# Fitting a Minibinder to CbiX

How can one small protein complement a surface that mixes charged side chains, aromatic rings and exposed loop backbone? Covering nonpolar groups is generally favorable, but polar groups that lose their water need replacement partners. This is the problem posed by a site on the cobalamin biosynthesis protein CbiX from Propionibacteriaceae, our target for a 66-residue minibinder.

Target sequence: MTGWRSAPRPEPVLACAHGTRSVAGRSAIGHLVAGLRDQLADSGTPVRAAFVDVQPPTIDQAMAHALGPRSAEGVRILPLLLSAGYHVGHDLAAAAAEHPGAMLAPALGPDPVIADLLVHRLAETLTAAGTTLHPDDAVTVVSAGSSDSRARADCEVTTTLVAERLEHRVATTWLSAADPRLGDWVAAQRSTGRRTVVLTHLLAPGFFADLARRSAPDLITDPLCRPRGATDPGLIALAARRLSDPVIPA

Starting binder: DDDDDDEDDEEVLDALMKRAAKKRGLDFEEVRKKFKKEKAKFPDIKSLEEKLEFLDLFFQVFYIGM

Structure prediction before any mutation:
Amino acid sequence: MTGWRSAPRPEPVLACAHGTRSVAGRSAIGHLVAGLRDQLADSGTPVRAAFVDVQPPTIDQAMAHALGPRSAEGVRILPLLLSAGYHVGHDLAAAAAEHPGAMLAPALGPDPVIADLLVHRLAETLTAAGTTLHPDDAVTVVSAGSSDSRARADCEVTTTLVAERLEHRVATTWLSAADPRLGDWVAAQRSTGRRTVVLTHLLAPGFFADLARRSAPDLITDPLCRPRGATDPGLIALAARRLSDPVIPA
Amino acid sequence: DDDDDDEDDEEVLDALMKRAAKKRGLDFEEVRKKFKKEKAKFPDIKSLEEKLEFLDLFFQVFYIGM
Repeated sequence: MTGWRSAPRPEPVLACAHGTRSVAGRSAIGHLVAGLRDQLADSGTPVRAAFVDVQPPTIDQAMAHALGPRSAEGVRILPLLLSAGYHVGHDLAAAAAEHPGAMLAPALGPDPVIADLLVHRLAETLTAAGTTLHPDDAVTVVSAGSSDSRARADCEVTTTLVAERLEHRVATTWLSAADPRLGDWVAAQRSTGRRTVVLTHLLAPGFFADLARRSAPDLITDPLCRPRGATDPGLIALAARRLSDPVIPA
Repeated sequence: DDDDDDEDDEEVLDALMKRAAKKRGLDFEEVRKKFKKEKAKFPDIKSLEEKLEFLDLFFQVFYIGM
């Protein structure tokens, strides 16, 4: 028992995404960060977006804004990522190492909540199309891809969780870096006469989401975060859960 | 012409790749070789804007998880 009261000031959170040129993607991530900020408002925990690449603020810029120029106080870096292998990547690990009080939270996925949300997006897609999932449908969860085998294994866990929920065979496919590629998979399944159903295992709109649609499956879900509207409460709760309670003094 | 545009695009991509590789302590020529190999798998990427988006994702996919 670390005492019955929280530390006087909760650590700031940097919610870190890769960065994107996509206006829709920026908006979708913005809603996720805003939702997390609202979820943590009662604790007084500051939440800022930060980006590894492509768009400001950089992790360093966001950290400076959160802590001031000479602060040695702690900060929690939350990767807004769906796979956790060695996903810390050179950039996130380097940023954390440069700031002695920085601690890296686990990624969002894999998690049962992510699988639930993927299934929910499929239910929305099926309803909008006026159809149901058929036993003979070819179903896949498509992921961005990674050269890191642990990141790919995480995506396979997500596929397994989705398959369990749907009580249906579900394949893992990839947009890059691994096989089968979504486009090749869609073509192969269509050649057998099956309807092709794609669950988009991407956090936000952008180039990979567009690439997935270009494979022309019969049905394809939106990414988990959308450019309009509030982020799904389950995803926000998951993001908050990846953060520990406020730092407990040693 | 199309050939001139591709050469101009390549110069832009090379400059950005070199900067990104330096930021990450990577060898530019190895990164460039891998980028060309991976980009060749996406023949529909034609515009500079699409090439730049692909470059961003190339780093995300191949180097963020290292």

All structures and outcomes here are computed rather than measured, with each mutation's effect inferred from a predicted interface. Each trial mutates the best design so far and is compared with it.

## Trial 1: p.Leu52Trp

What p.Leu52Trp produces is weaker predicted binding. In the binder's third helix, Leu52 rests against target Arg21, and tryptophan does the same. The larger ring finds no additional partner, so its bulk may be unhelpful, though the contacts do not explain the decline. The starting design stays.

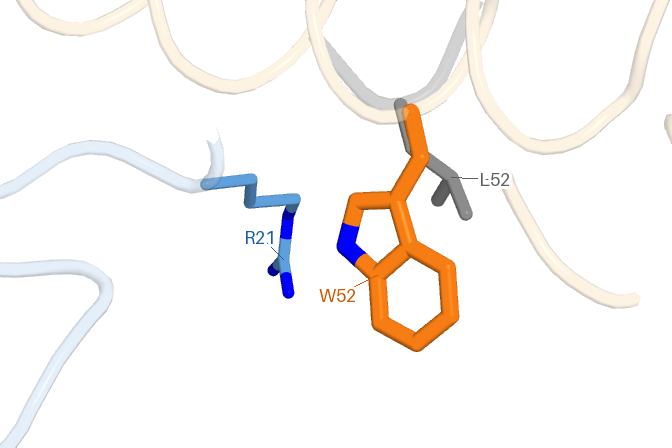
The p.Leu52Trp site, with the old side chain gray, the new one orange and target Arg21 blue. Dashes in these pictures mark polar contacts in a single prediction; the text goes by what most predictions agree on, which may be fewer bonds.

## Trial 2: p.Leu52Glu and p.Gln60Glu

Together, p.Leu52Glu and p.Gln60Glu appear detrimental to predicted binding. Binder Glu52 gains a salt bridge to target Arg21, while position 60, further along helix 3, stays against target His18. Partly burying a charge at 60 may cost more than the bridge returns, but this pair cannot separate the effects. Neither is kept.

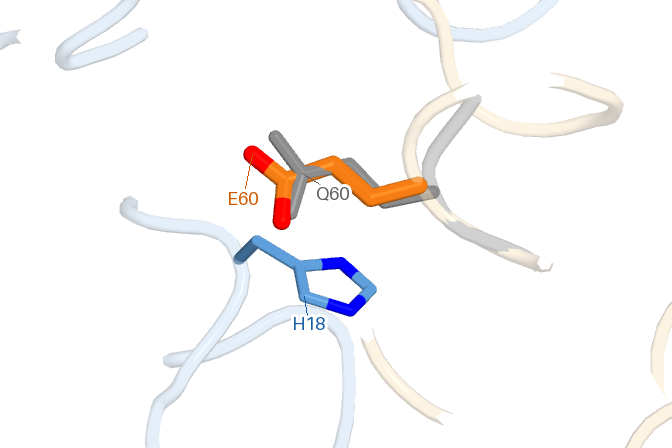
The p.Gln60Glu mutation beside target His18.

## Trial 3: p.Asp56Glu

As a variant of the starting design, p.Asp56Glu is predicted to be a weaker binder, and is dropped. Either acid in this helix 3 position pairs with target Arg21 and touches target Val54. However, binder Glu50 loses its salt bridge to target Arg214, suggesting that the extra methylene shifts how the helix sits.

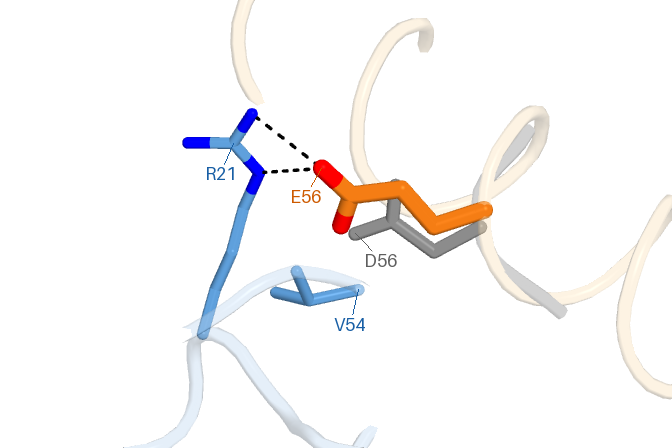
The p.Asp56Glu mutation with target Arg21 and Val54.

## Trial 4: p.Leu57Met

Versus the starting design, the p.Leu57Met variant is predicted to be the stronger binder. Methionine in helix 3 keeps leucine's contacts with target Phe207 and Phe208 and also reaches Ser176. Nearby, binder Gln60 gains a hydrogen bond to target His18 and contact with Phe208. A flexible, unbranched chain plausibly settles more easily against the rings. Met57 is carried forward.

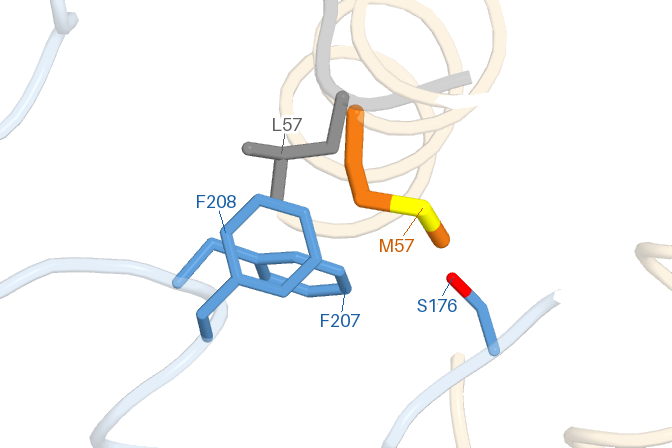
The p.Leu57Met mutation among target Ser176, Phe207 and Phe208.

## Trial 5: p.Lys41Arg and p.Met66Asn

Introduced into the binder, p.Lys41Arg and p.Met66Asn give an improved predicted affinity. In helix 2, Lys41 sits near the like charge of target Arg181. Arginine retains that neighbor but lies against it and forms salt bridges to target Asp179 and Asp184, as its broad guanidinium group is suited to do. Binder Glu38 also gains hydrogen bonds to target Ser176 and the Ala177 backbone.

The binder's terminal residue 66 only grazes the target before and after. Arg41 thus offers the more visible explanation, but the gain belongs to the pair, and both are carried forward.

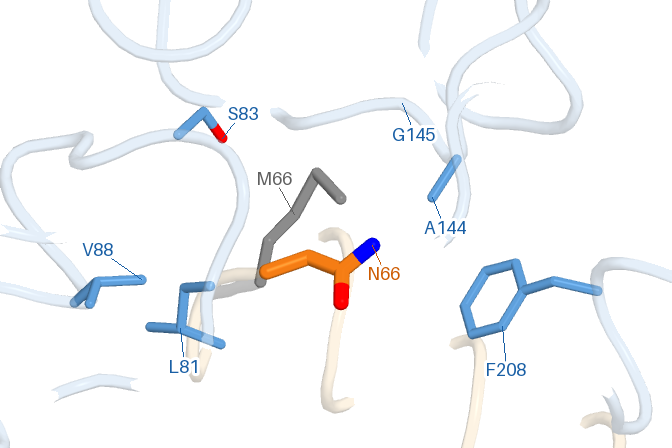
The p.Met66Asn mutation near target Leu81, Ser83, Val88, Ala144, Gly145 and Phe208.

## Trial 6: p.Gln60Glu

On its own, p.Gln60Glu produces much weaker predicted binding. Glutamate still touches target His18 but loses glutamine's hydrogen bond to it, along with the contact with target Phe208. The side chains are nearly identical in shape, so the likely cause is chemical: a neutral hydrogen bond donor becomes a charge that is costly to desolvate. Gln60 stays.

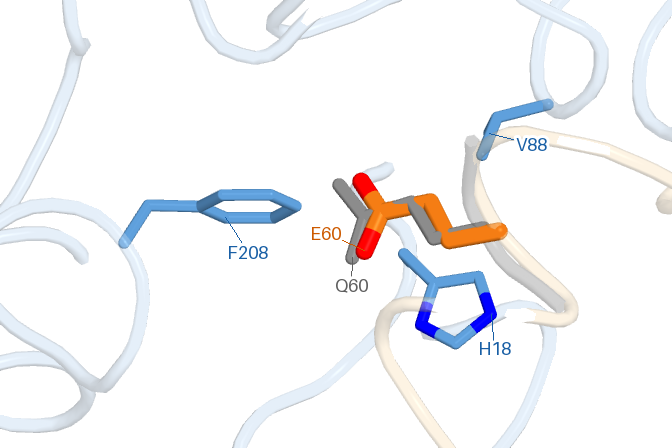
The p.Gln60Glu mutation with target His18, Val88 and Phe208.

## Trial 7: p.Gly65Ile and p.Asn66Leu

The combination of p.Gly65Ile and p.Asn66Leu appears harmful to modelled binding, and is discarded. Both original residues in the binder's tail merely brush the target. Ile65 now meets target Asp91, a poor partner for a hydrocarbon, while Leu66 finds no lasting contact. Losing glycine's backbone freedom may also matter.

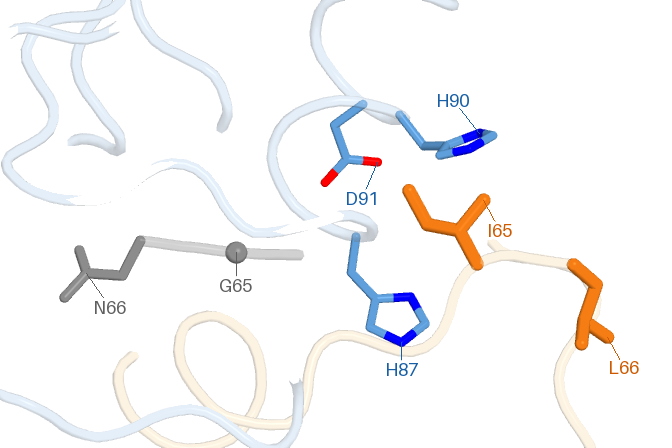
The p.Gly65Ile and p.Asn66Leu mutations near target His87, His90 and Asp91, with the old binder overlaid on the new pose.

## Trial 8: p.Glu53Ile and p.Met57Phe

With p.Glu53Ile and p.Met57Phe in helix 3, the design is predicted to be a far weaker binder. Ile53 still touches target Arg21 and Phe207, but offers the arginine no opposite charge. Phe57 keeps target Phe207 and Phe208 while losing Leu211. Lost charge complementarity, an awkwardly rigid ring or both could be responsible. Neither mutation is retained.

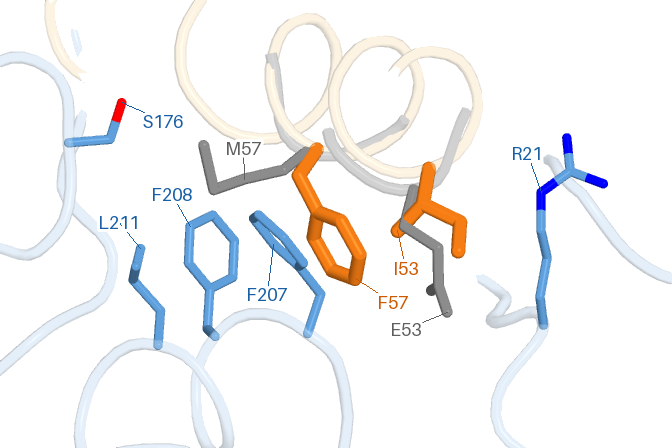
The p.Glu53Ile and p.Met57Phe mutations with target Arg21, Ser176, Phe207, Phe208 and Leu211.

## Trial 9: p.Gln60Trp and p.Phe62Ser

Versus the best design so far, the variant with p.Gln60Trp and p.Phe62Ser is expected to bind more weakly, and is set aside. Trp60 reaches target Val52 and Leu81 but gives up the His18 hydrogen bond and Phe208 contact. Ser62, also in helix 3, keeps the backbone hydrogen bond to target Ser147 but loses phenylalanine's contact with Ala177. The new packing apparently cannot repay these losses.

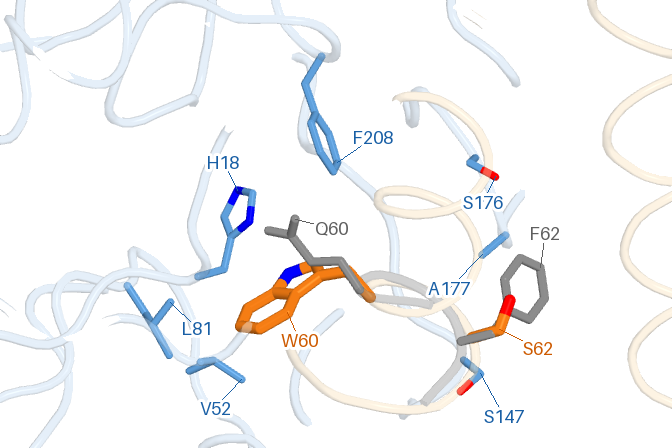
The p.Gln60Trp and p.Phe62Ser mutations amid target residues including His18, Val52, Leu81, Ser147 and Ala177.

## Trial 10: p.Ile64Arg

Introduced at the end of helix 3, p.Ile64Arg compromises predicted affinity. Isoleucine nestles against target His18, Val52 and Asp53, whereas arginine turns to target His87 and His90 and pairs with Asp91. Binder Glu38 also loses its hydrogen bonds. A new salt bridge seems a poor trade for the original fit, and Ile64 stays.

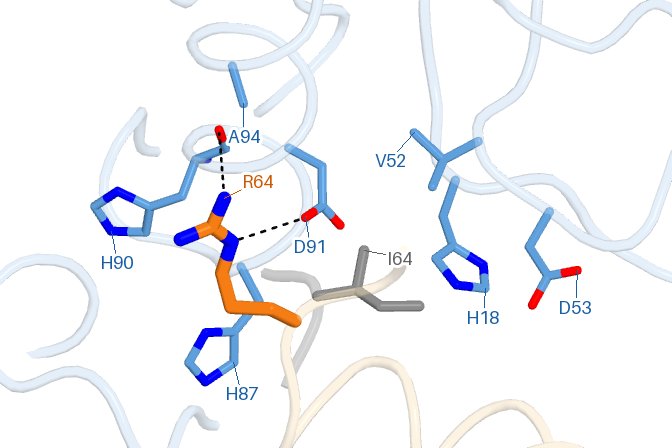
The p.Ile64Arg mutation with target His18, Val52, Asp53, His87, His90, Asp91 and Ala94.

## Trial 11: p.Gln60Tyr and p.Val61Asp

What p.Gln60Tyr and p.Val61Asp produce is far weaker predicted binding, so both are dropped. The variant cannot be placed reliably on the target, leaving only the old contacts to interpret. Val61 in helix 3 fits among target Gly145, Ser146, Ser176, Ala177 and Phe208, where a carboxylate would probably be poorly hydrated. Tyrosine may also disrupt the hydrogen bond to target His18.

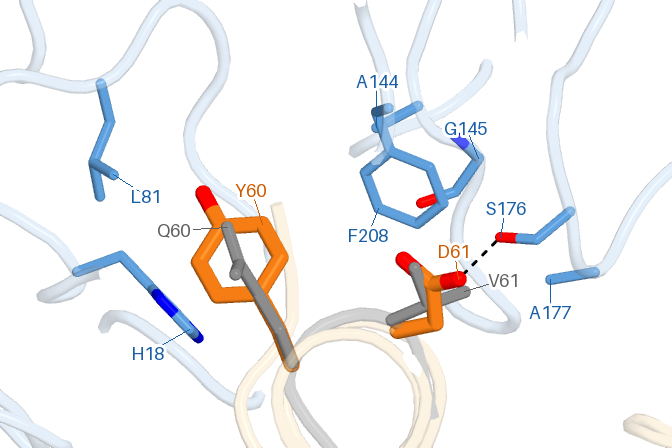
The p.Gln60Tyr and p.Val61Asp mutations with target residues including His18, Gly145, Ser176 and Phe208.

## Trial 12: p.Asp8Glu and p.Lys23Arg

Together, p.Asp8Glu and p.Lys23Arg appear inconsequential for predicted binding. Neither helix 1 position holds a persistent target contact in the best design so far, and afterwards Arg23 only skims target Asp53 while Glu8 remains unengaged. Preserving charge away from the main interface presumably disturbs little. Neither is adopted.

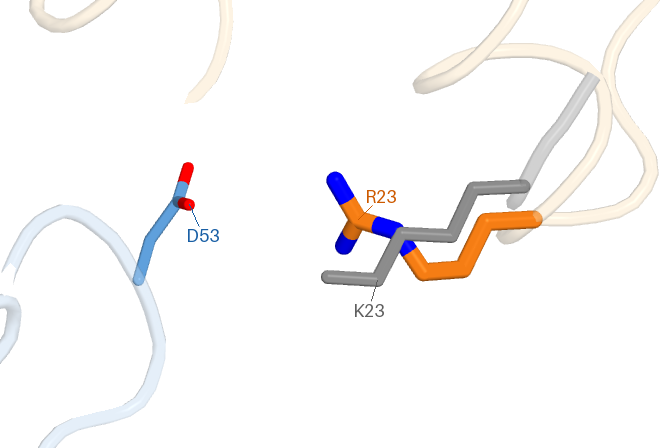
The p.Lys23Arg mutation beside target Asp53.

## Trial 13: p.Asp56Lys and p.Tyr63His

Carrying p.Asp56Lys and p.Tyr63His, the design is a much weaker binder in the prediction. Lysine removes the salt bridge to target Arg21 and brings positive charge toward that region. The backbone hydrogen bond from binder position 63 switches from target His87 to Ser147. Charge reversal is a plausible cause, although it is not isolated here. Both mutations are rejected.

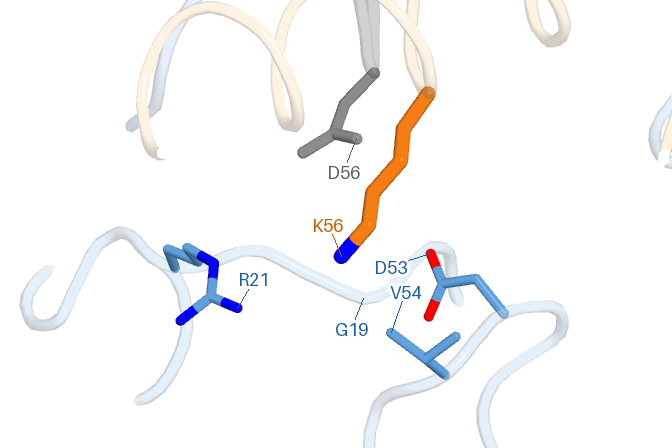
The p.Asp56Lys mutation near target Gly19, Arg21, Asp53 and Val54.

## Trial 14: p.Arg41Glu

Versus the best design so far, p.Arg41Glu is predicted to be the weaker binder. Glutamate turns the like-charge encounter with target Arg181 into a salt bridge, but forfeits those with Asp179 and Asp184. Binder Glu38 also loses its hydrogen bonds and its own bridge to Arg181. The wider network seems to matter more than relieving one repulsion, and Arg41 remains.

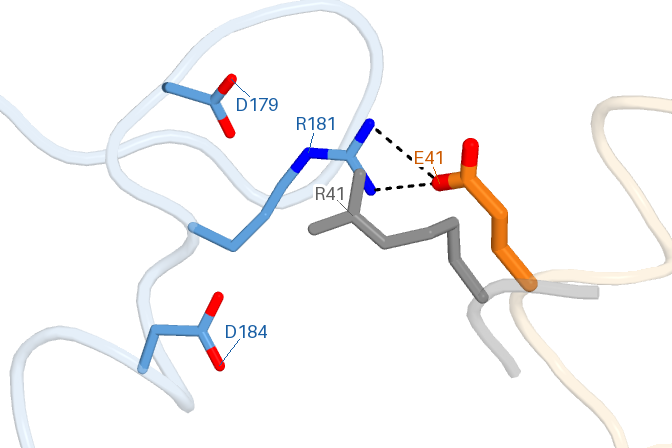
The p.Arg41Glu mutation with target Asp179, Arg181 and Asp184.

## Trial 15: p.Gln60Asn and p.Phe62Ser

Introduced together, p.Gln60Asn and p.Phe62Ser severely compromise computed affinity. Asn60 touches target His18 and Phe208 without the hydrogen bond, perhaps because it is too short. Ser62 again loses target Ala177, and binder Val61 loses target Ser146 and Ser176, as in trial 9. Phe62 may help seat its neighbor, though neither trial changes it alone. The pair is discarded.

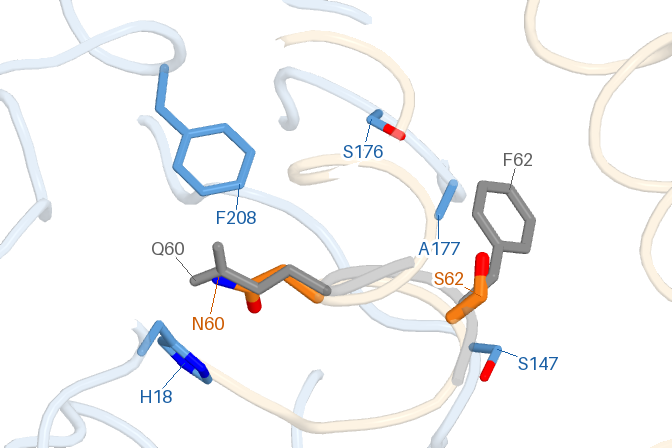
The p.Gln60Asn and p.Phe62Ser mutations with target His18, Ser147, Ser176, Ala177 and Phe208.

## Trial 16: p.Asp56Ala and p.Ile64Pro

The pairing of p.Asp56Ala and p.Ile64Pro produces weaker modelled binding. Alanine gives up aspartate's contacts with target Arg21 and Val54. Proline leaves the target's His18, Val52 and Asp53 for His87 and, lacking an amide hydrogen, may distort the helix end. Either change could explain the decline, and neither is kept.

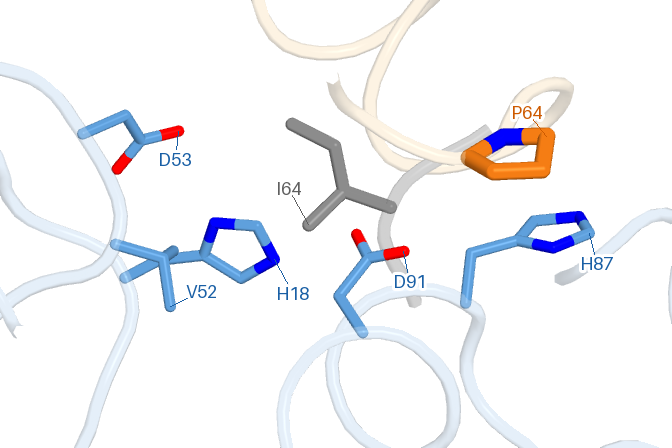
The p.Ile64Pro mutation with target His18, Val52, Asp53, His87 and Asp91.

## Trial 17: p.Val61Thr

The p.Val61Thr mutation appears neutral for predicted binding. Threonine shares valine's branched shape and preserves the backbone hydrogen bond to target Ser147. It loses contact with target Ser146 and Ala177 but reaches Ala144 and hydrogen bonds to Ser176, which may offset the cost of burying its hydroxyl. With no clear gain, Val61 stays.

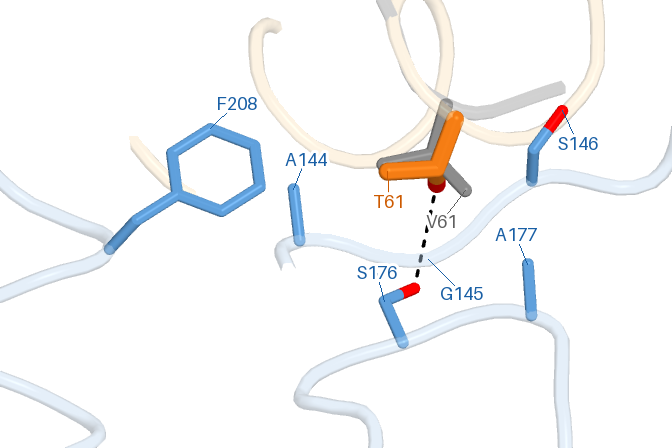
The p.Val61Thr mutation among target Ala144, Gly145, Ser146, Ser176, Ala177 and Phe208.

## Trial 18: p.Ile45Val

As a variant of the best design so far, p.Ile45Val is predicted to bind about equally well. From a binder loop, Ile45 leans on target Phe207, while the shorter valine makes only glancing contact with Phe207 and Arg214. Close packing here seems to contribute little. Ile45 is retained.

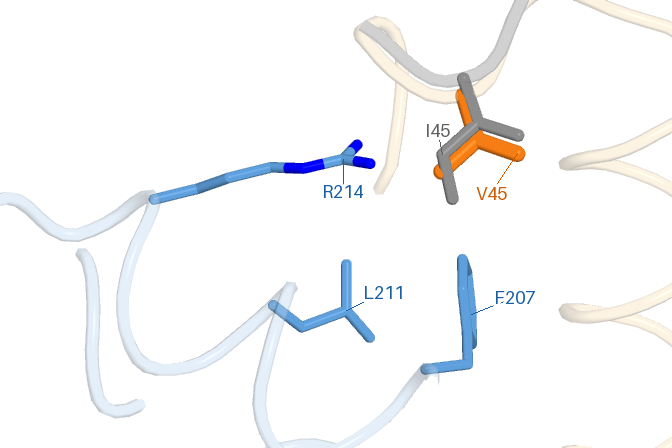
The p.Ile45Val mutation near target Phe207, Leu211 and Arg214.

## The resulting design

The best design overall carries p.Lys41Arg, p.Leu57Met and p.Met66Asn. It is predicted to bind far better than the start, with a confidently modelled interface.

Final binder: DDDDDDEDDEEVLDALMKRAAKKRGLDFEEVRKKFKKEKARFPDIKSLEEKLEFLDMFFQVFYIGN

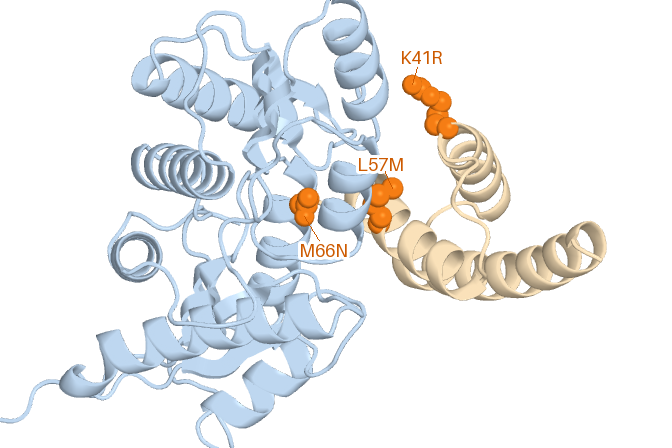
The whole final complex, with the target pale blue, the binder pale orange and side chains that differ from the start as orange spheres.

## What this target wants from a binder

The predictions favor an interface carried mainly by binder helix 3. Position 57 suits a flexible hydrophobe, methionine, against target Phe207, Phe208 and Leu211. Position 60 suits glutamine, a neutral amide long enough to hydrogen bond to target His18. Position 61 accepts a small branched residue, valine or threonine, while nonpolar Phe62 and Ile64 cover target Ala177 and the patch around target His18 and Val52, respectively.

Around this core, the predictions favor a short acid at binder position 56, facing target Arg21, and arginine at 41, bridging target Asp179 and Asp184 while binder Glu38 engages the same stretch of the target. Conservative changes at binder positions 8, 23 and 45 make little computed difference.

The individual changes to avoid, by these predictions, are glutamate at binder positions 41, 56 and especially 60, tryptophan at 52 and arginine at 64. Lys56, Phe57, Asp61, Ser62, Pro64 and a more hydrophobic tail also look unfavorable, though only paired mutations support this. Above all, the predictions favor adding contacts without sacrificing the packing and hydrogen bonds already in place.